The binder, a nanobody, covers a surface of pyrroloquinoline quinone biosynthesis protein PqqD from Alphaproteobacteria where helices meet strands and their adjoining loops. Aromatic and small aliphatic side chains lie there alongside charged and polar ones.

Target sequence: MIGATSQPRLARGVRLQADRVRGGFNLLAPEHVLRVNASSVAILDLCDGQRSLDQIVDQLATNYAIDRDRIERDARALLDDLVARRMVEA

Starting nanobody: QVQLVESGGGVVQPGRSLRLSCAASGFTFIISIMGWYRQAPGKQRELVAYIAGRDGITRYADSVKGRFTISRDNSKNTMYLQMNSLKPEDTAVYYCARFDLWDTEPAYWGQGTQVTVSS

Folding the sequences together gives this model.
């Protein structure tokens, strides 16, 4: 489970790529493709293996002027799911 | 009401530069996720670049990295695309677009501006 001090990053071979058909983004891994919304892209853009989850959440709350508890919940849910899928390492 | 109005398109020779502008109104610009898309004749619309949040986090399509720069001026509610070293394959209608944070695809589009790169 992702904790406040975890330093998430995309796993090797995983990348964000534009969805040519629908104009959004896909998260591409060797075994599958996952379509992601703009908040997921915003979260993953900060997952550089250097920022802690706490730092990521603080920056998102500031960048988008959104409730910190809301974005923390969404970030944890996203990142826990992606760790389970082996698309994010923490 | 949300409005996105592109300008700055034109006809240029390969290797030249153009700067596109997208004037935005009807929403809180500084915290929005904005992007440039393009559509060449007979092709699907594709993302060129995007810029998001107060910090202006950016991403680029591989085909334009190093040549194009997305930016914005929050005091003017305007997003820009600086296009350097233009190639014939950059010929397209360029659209600005806005995402809502919880959407998987852009909710709002401009009407487009034509860029033509030809000798």
């Amino acid at each position: 489970m992702i904790g406040a001090t975890s330093q998430p990053r995309l796993a090797r071979g995983v990348r964000l790529q534009a969805d040519r058909v629908r104009g959004g983004f896909n998260l591409l891994a060797p075994e599958h493709v996952l379509r992601v919304n703009a908040s997921s892209v915003a979260i993953l853009d900060l997952c550089d293996g250097q920022r802690s989850l706490d730092q990521i959440v603080d920056q998102l709350a500031t960048n988008y002027a959104i409730d910190r508890d809301r974005i923390e919940r969404d970030a944890r849910a996203l990142l826990d799911d992606l760790v389970a899928r082996r698309m994010v390492e923490a | 009401q949300v409005q996105l109005v592109e300008s700055g398109g034109g006809v240029v020779q390969p290797g030249r530069s153009l700067r596109l502008s997208c004037a935005a109104s009807g929403f809180t610009f500084i915290i929005s996720i904005m992007g440039w898309y393009r559509q060449a004749p007979g092709k699907q619309r594709e993302l060129v670049a995007y810029i998001a949040g107060r910090d202006g986090i950016t991403r680029y399509a591989d085909s334009v990295k190093g040549r194009f720069t997305i930016s914005r001026d929050n005091s003017k509610n305007t997003m820009y695309l600086q296009m350097n070293s233009l190639k014939p394959e950059d010929t397209a209608v360029y659209y600005c677009a806005r995402f809502d944070l919880w959407d998987t695809e852009p909710a709002y589009w401009g009407q487009g501006t034509q860029v033509t790169v030809s000798s």

All structures and outcomes here are computed, and none has been checked by experiment. Residues are numbered sequentially along each chain, not by an antibody scheme. Each step mutates the reference, meaning the best design so far, and is compared with it.

Step 1, E105L in CDR3, is predicted to be beneficial and becomes the reference. Glu105 lies against target Arg22 and forms a salt bridge with target Arg35, whereas Leu105 rests on target Gly23. Binder Thr104 also loses a backbone hydrogen bond to target Arg35. Nonpolar contact with the glycine may be worth more than these polar links, for which water competes.

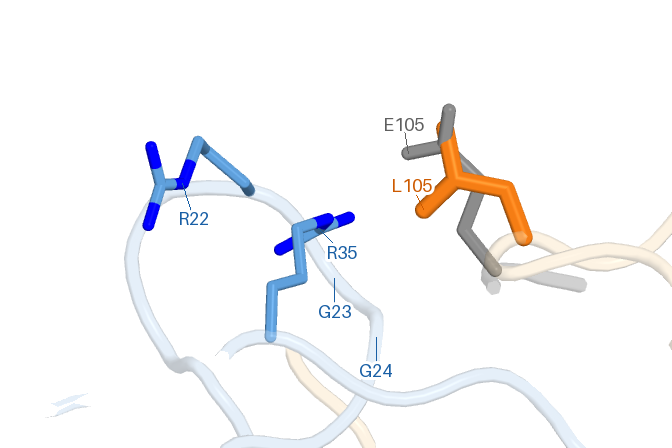
E105L near target Arg22, Gly23 and Arg35, with the old side chain gray, the new one orange and target residues blue. Dashes in these pictures mark polar contacts in a single prediction; the text follows the consensus of the predictions, so the two can differ.

In step 2, R59M in CDR2 makes the modelled interaction much weaker. Arg59 touches target Leu16 and pairs with target Asp45, and with methionine no reliable binding pose emerges. Methionine is long but uncharged, so the lost salt bridge is the likely cause.

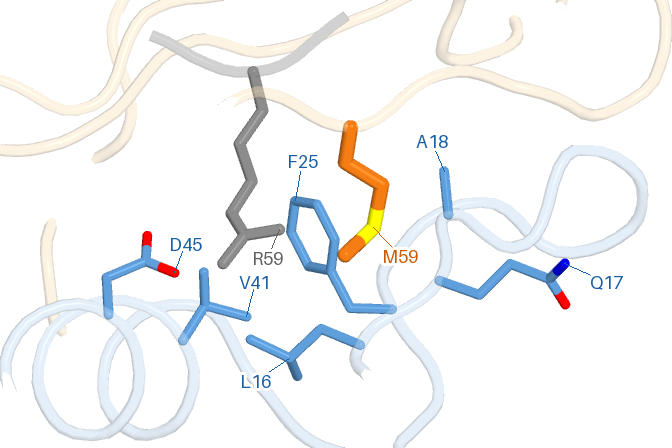
R59M with target Leu16, Phe25 and Asp45.

Step 3, T104D in CDR3, is predicted to be neutral and is not kept. Aspartate retains threonine's contact with target Asn37 and adds a salt bridge to target Arg35, while binder Trp102 reaches target Ile71. The cost of stripping water from the carboxylate may cancel these gains.

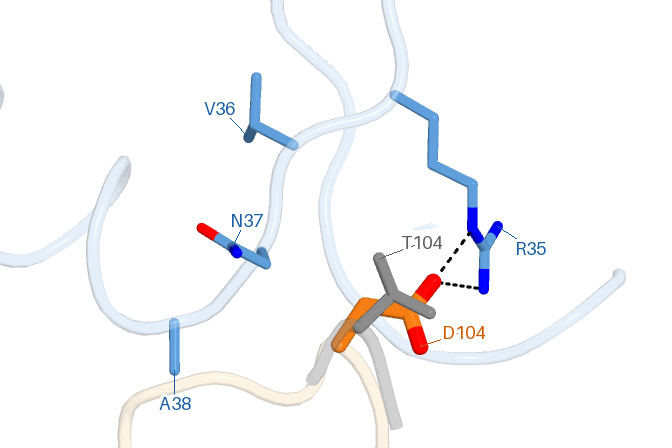
T104D beside target Arg35 and Asn37.

Step 4 combines T28P and I33F in CDR1 with T104E, and comes out far ahead in the prediction, so all three are carried forward. Binder position 28 has no stable target contact before or after. Ile33 touches target Tyr64, whereas Phe33 lies against target Phe25, Ala38 and Val41, a hydrophobic patch well suited to an aromatic ring. Glu104 keeps the contact with target Asn37 and pairs with target Arg35. Because a similar salt bridge brings no benefit in step 3, Phe33 is a plausible contributor, but the mutations are not tested separately.

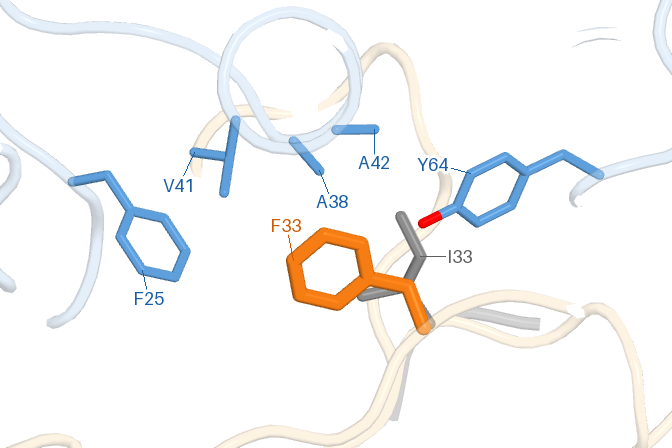
I33F among target Phe25, Ala38, Val41 and Tyr64.

For F99L in CDR3, step 5, the predicted effect is strongly negative. Phe99 meets target Phe25 and Ala38, sharing that patch with binder Phe33, and the leucine variant cannot be placed with confidence. Leucine is also hydrophobic, which suggests that the ring's size and flat face matter.

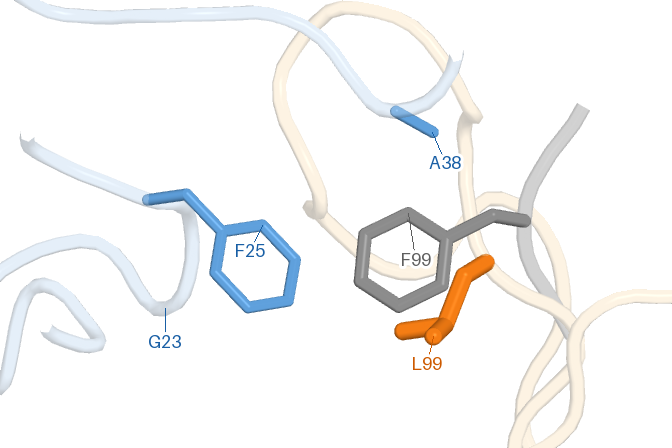
F99L, overlaid on the earlier design's pose, with target Gly23, Phe25 and Ala38.

With F29I in CDR1, step 6, the modelled interaction gets stronger, and this design becomes the reference. Neither side chain contacts the target steadily. Elsewhere, binder Ile57 gains contact with target Leu46, and binder Glu104 settles against target Arg35. An indirect adjustment of the loops is possible, but no contact at the mutated position explains the gain.

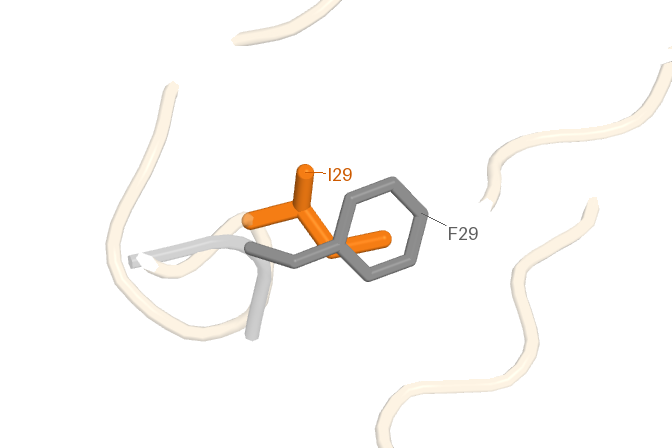
F29I, with no target residue close enough to be drawn.

Step 7, L101F in CDR3, comes out behind in the prediction. Leu101 fits among target Ala38, Ser39, Tyr64 and Ile66, and its backbone hydrogen-bonds to those of Ala38 and Ser39. Phenylalanine extends to target Ala42 and Ile71 but gives up both the packing and the bond with Ala38. The larger ring probably displaces the loop's backbone, at a cost the new contacts do not repay.

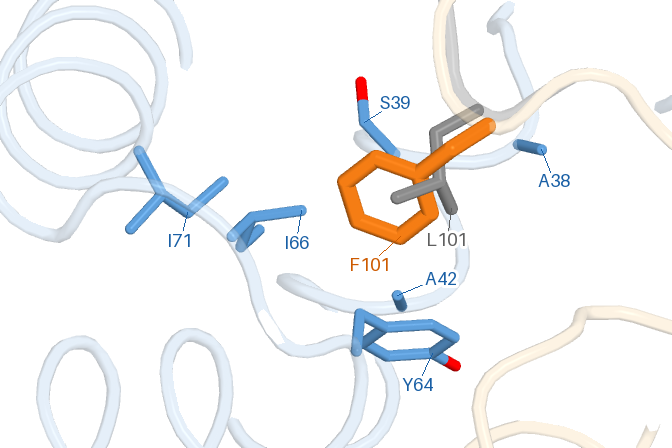
L101F among target Ala38, Ser39, Ala42, Tyr64, Ile66 and Ile71.

Step 8 introduces I31W, R54H and E104Y, one in each CDR, and is predicted to be highly deleterious. Trp31 preserves the contacts with target Tyr64 and Ala65, and His54 those with target Asn63. Tyr104 lies along target Arg35, Val36 and Asn37 but cannot form glutamate's salt bridge. That is the clearest loss, though the other mutations may share responsibility.

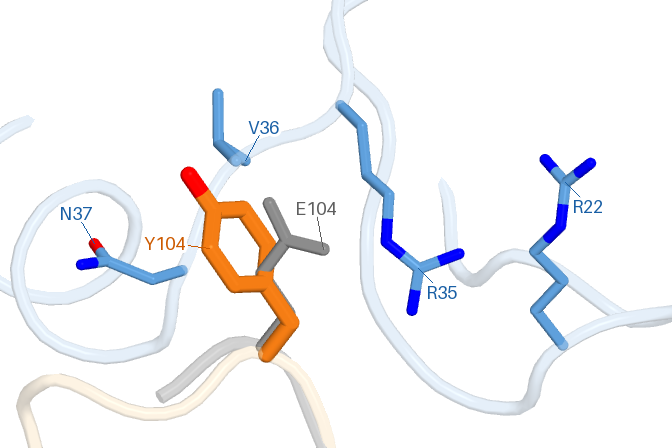
E104Y beside target Arg35, Val36 and Asn37.

The predicted effect of step 9, R54V in CDR2, is negative. Like arginine, valine touches target Asn63 and bonds to it backbone to backbone. The variant even adds a backbone hydrogen bond to that residue and a contact between binder Ala52 and target Tyr64, so the contacts leave the decline unexplained.

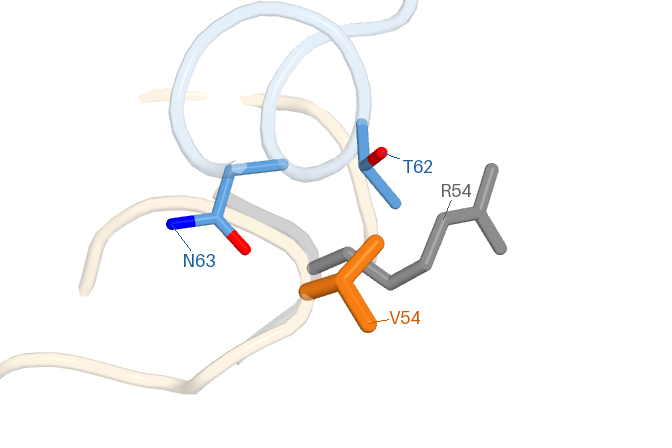
R54V next to target Thr62 and Asn63.

In step 10, S32G in CDR1 with W102L and E104R in CDR3 falls far behind in the prediction, and no dependable pose is found. In the reference, Ser32 only grazes target Tyr64, while Trp102 spans target Ser39, Arg70, Ile71 and Asp74. Leucine is unlikely to cover as much, and Arg104 would put a positive charge beside target Arg35. Either could contribute, as could the flexibility of glycine.

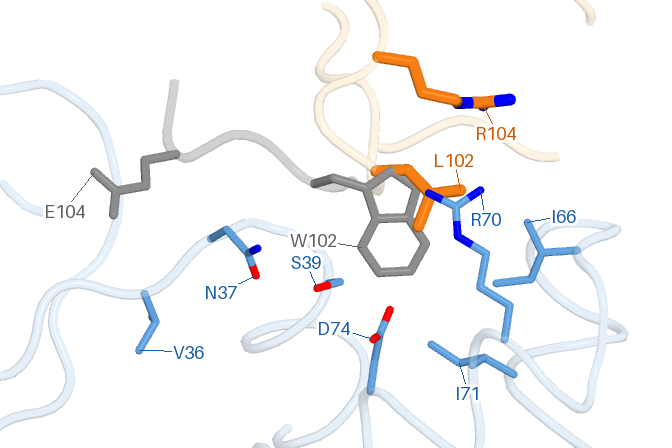
W102L and E104R, overlaid on the earlier design's pose, with target Asn37, Ser39, Arg70, Ile71 and Asp74.

Step 11 alters CDR3 with D100F, L101Y and L105F, and the modelled interaction gets much weaker. The binder's placement becomes uncertain. Beforehand, Asp100 has only marginal contact with target Ala38, Leu101 bonds to the target backbone and Leu105 sits on target Gly23. Adding three rings may overcrowd the loop, in keeping with the result for L101F.

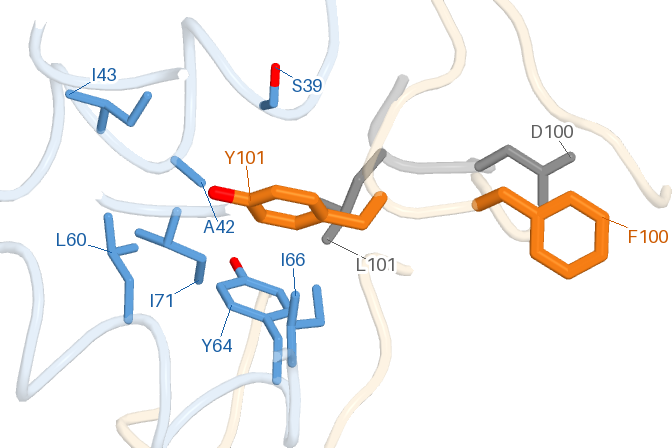
L101Y and D100F with target Ser39, Ala42, Tyr64 and Ile66.

L101N, in step 12, is predicted to be severely deleterious and yields no trustworthy pose. Asparagine is close to leucine in size, but its polar amide is a poor partner for target Tyr64 and Ile66. Together with step 7, this suggests a site that needs both hydrophobicity and moderate bulk.

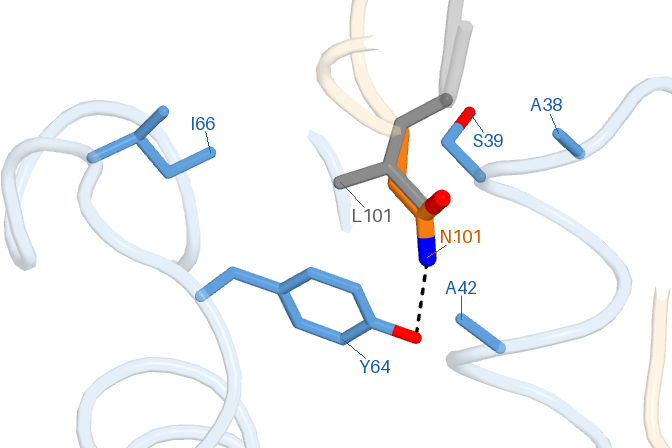
L101N among target Ala38, Ser39, Tyr64 and Ile66.

Step 13 joins F33L, A52G and L105F across the three CDRs, with a large negative predicted effect. Leu33 keeps target Ala38 but no longer reaches target Phe25 or Val41. Gly52, like alanine, hardly meets target Tyr64, and Phe105 adds contacts with target Arg22 and Arg35. Binder Leu101 loses its backbone bond to target Ala38. This loss and the thinner coverage of the hydrophobic patch are plausible causes, although no single mutation can be blamed.

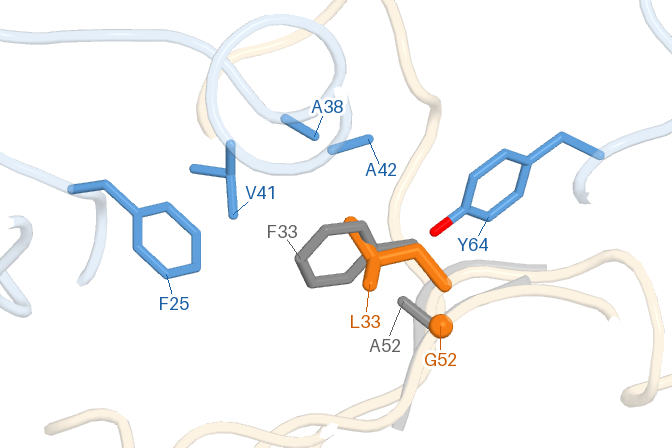
F33L and A52G near target Phe25, Ala38, Val41 and Tyr64.

In step 14, G53R, F99L and L105F leave the modelled interaction far weaker, without a well-defined pose. Gly53 in CDR2 skims target Asn63 and Tyr64, where arginine may lack room. F99L, which removes the ring from target Phe25 and Ala38, is already damaging alone and could suffice to explain the result.

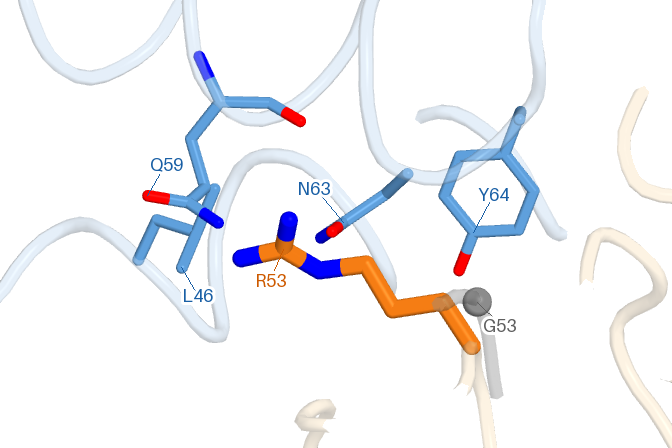
G53R, overlaid on the earlier design's pose, with target Leu46, Gln59, Asn63 and Tyr64.

Step 15 changes CDR2 through Y50H, R54Y and I57K, and comes out far behind in the prediction. Tyr50 contacts target Phe25 and Val41 and hydrogen-bonds to target Asp45, whereas histidine keeps only Phe25. Tyr54 trades the backbone bond with target Asn63 for one with target Tyr64. Lys57 gains a salt bridge to target Asp45 but loses target Leu46. Binder Phe33 and Leu47 also part from target Phe25, so the new charge pair apparently cannot offset the disturbed hydrophobic packing.

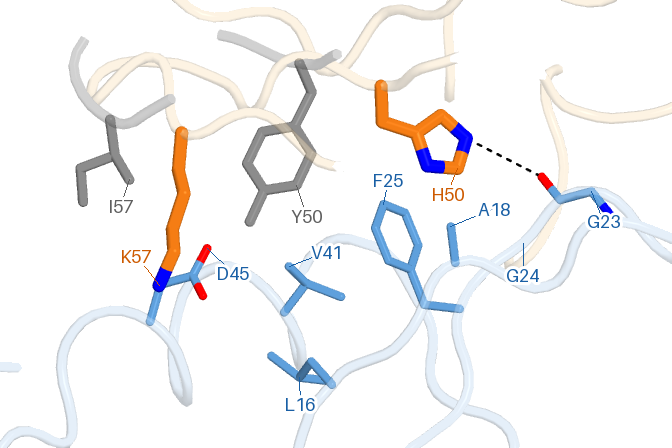
Y50H and I57K with target Phe25, Val41 and Asp45.

The combination in step 16, I31Y and F33K in CDR1 with D55Q in CDR2, is predicted to be strongly deleterious, and the complex cannot be modelled reliably. In the reference, Ile31 rests on target Tyr64 and Ala65, and Asp55 hydrogen-bonds to target Gln59 and Asn63. Larger side chains could upset either arrangement, while Lys33 would bring a charge to the hydrophobic patch around target Phe25.

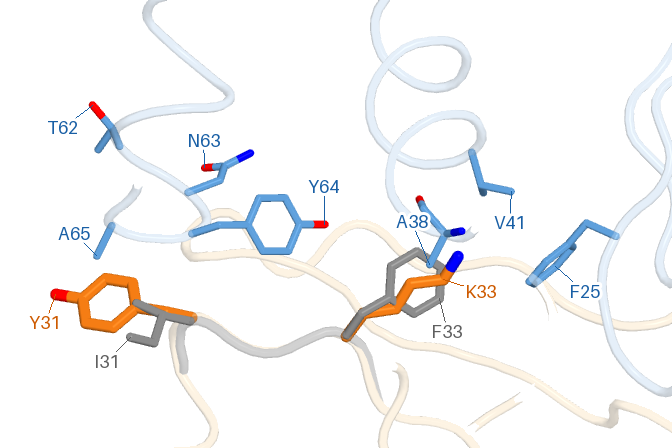
I31Y and F33K, overlaid on the earlier design's pose, with target Phe25, Val41, Tyr64 and Ala65.

With R59N in step 17, the modelled interaction gets much weaker. Arginine's salt bridge to target Asp45 disappears, and the short, neutral asparagine makes no lasting target contact. Binder Ile57 loses target Leu46, and binder Asp55 and Leu101 lose backbone hydrogen bonds. As with R59M, the result suggests that this charge pair steadies the wider interface.

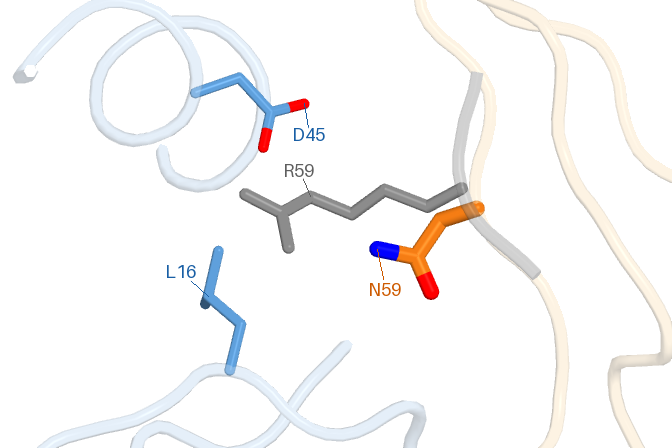
R59N near target Leu16 and Asp45.

The best design is the reference from step 6, carrying T28P, F29I, I33F, T104E and E105L. It comes out far ahead of the starting nanobody in the prediction, and its interface is modelled with confidence.

Final nanobody: QVQLVESGGGVVQPGRSLRLSCAASGFPIIISFMGWYRQAPGKQRELVAYIAGRDGITRYADSVKGRFTISRDNSKNTMYLQMNSLKPEDTAVYYCARFDLWDELPAYWGQGTQVTVSS

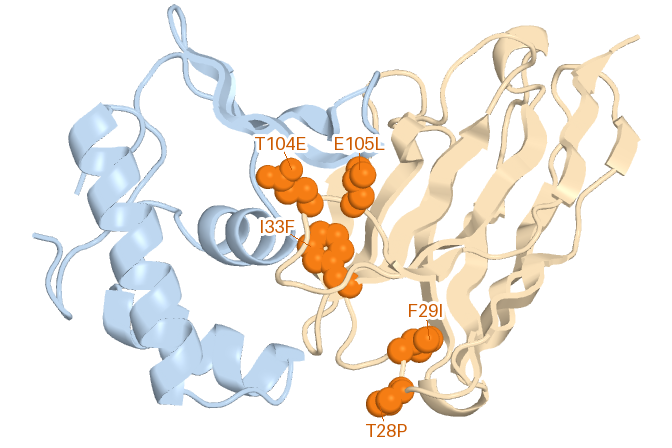
The whole final complex, with the target pale blue, the binder pale orange and the side chains that differ from the start as orange spheres.

Against this target, the predictions favor aromatic side chains at binder positions 33, 50 and 99, covering the patch formed by target Phe25, Ala38 and Val41, together with arginine at binder position 59 to pair with target Asp45. In CDR3 they favor leucine at 101, which combines nonpolar packing with backbone bonds to target Ala38 and Ser39, and leucine over glutamate at 105. Binder Ile29 and Arg54 are also preferred to the alternatives tried, for unclear reasons. Support for binder Phe33, Tyr50, the broad ring of Trp102 and the acidic Glu104 opposite target Arg35 is less direct, because it comes from combined mutations.

The predictions argue against shrinking the rings over the hydrophobic patch or placing a charge among them, against neutral replacements for binder Arg59, and against aromatic or polar replacements for binder Leu101. An added salt bridge or contact does not by itself make a better predicted binder, particularly when existing packing or backbone hydrogen bonds are given up for it.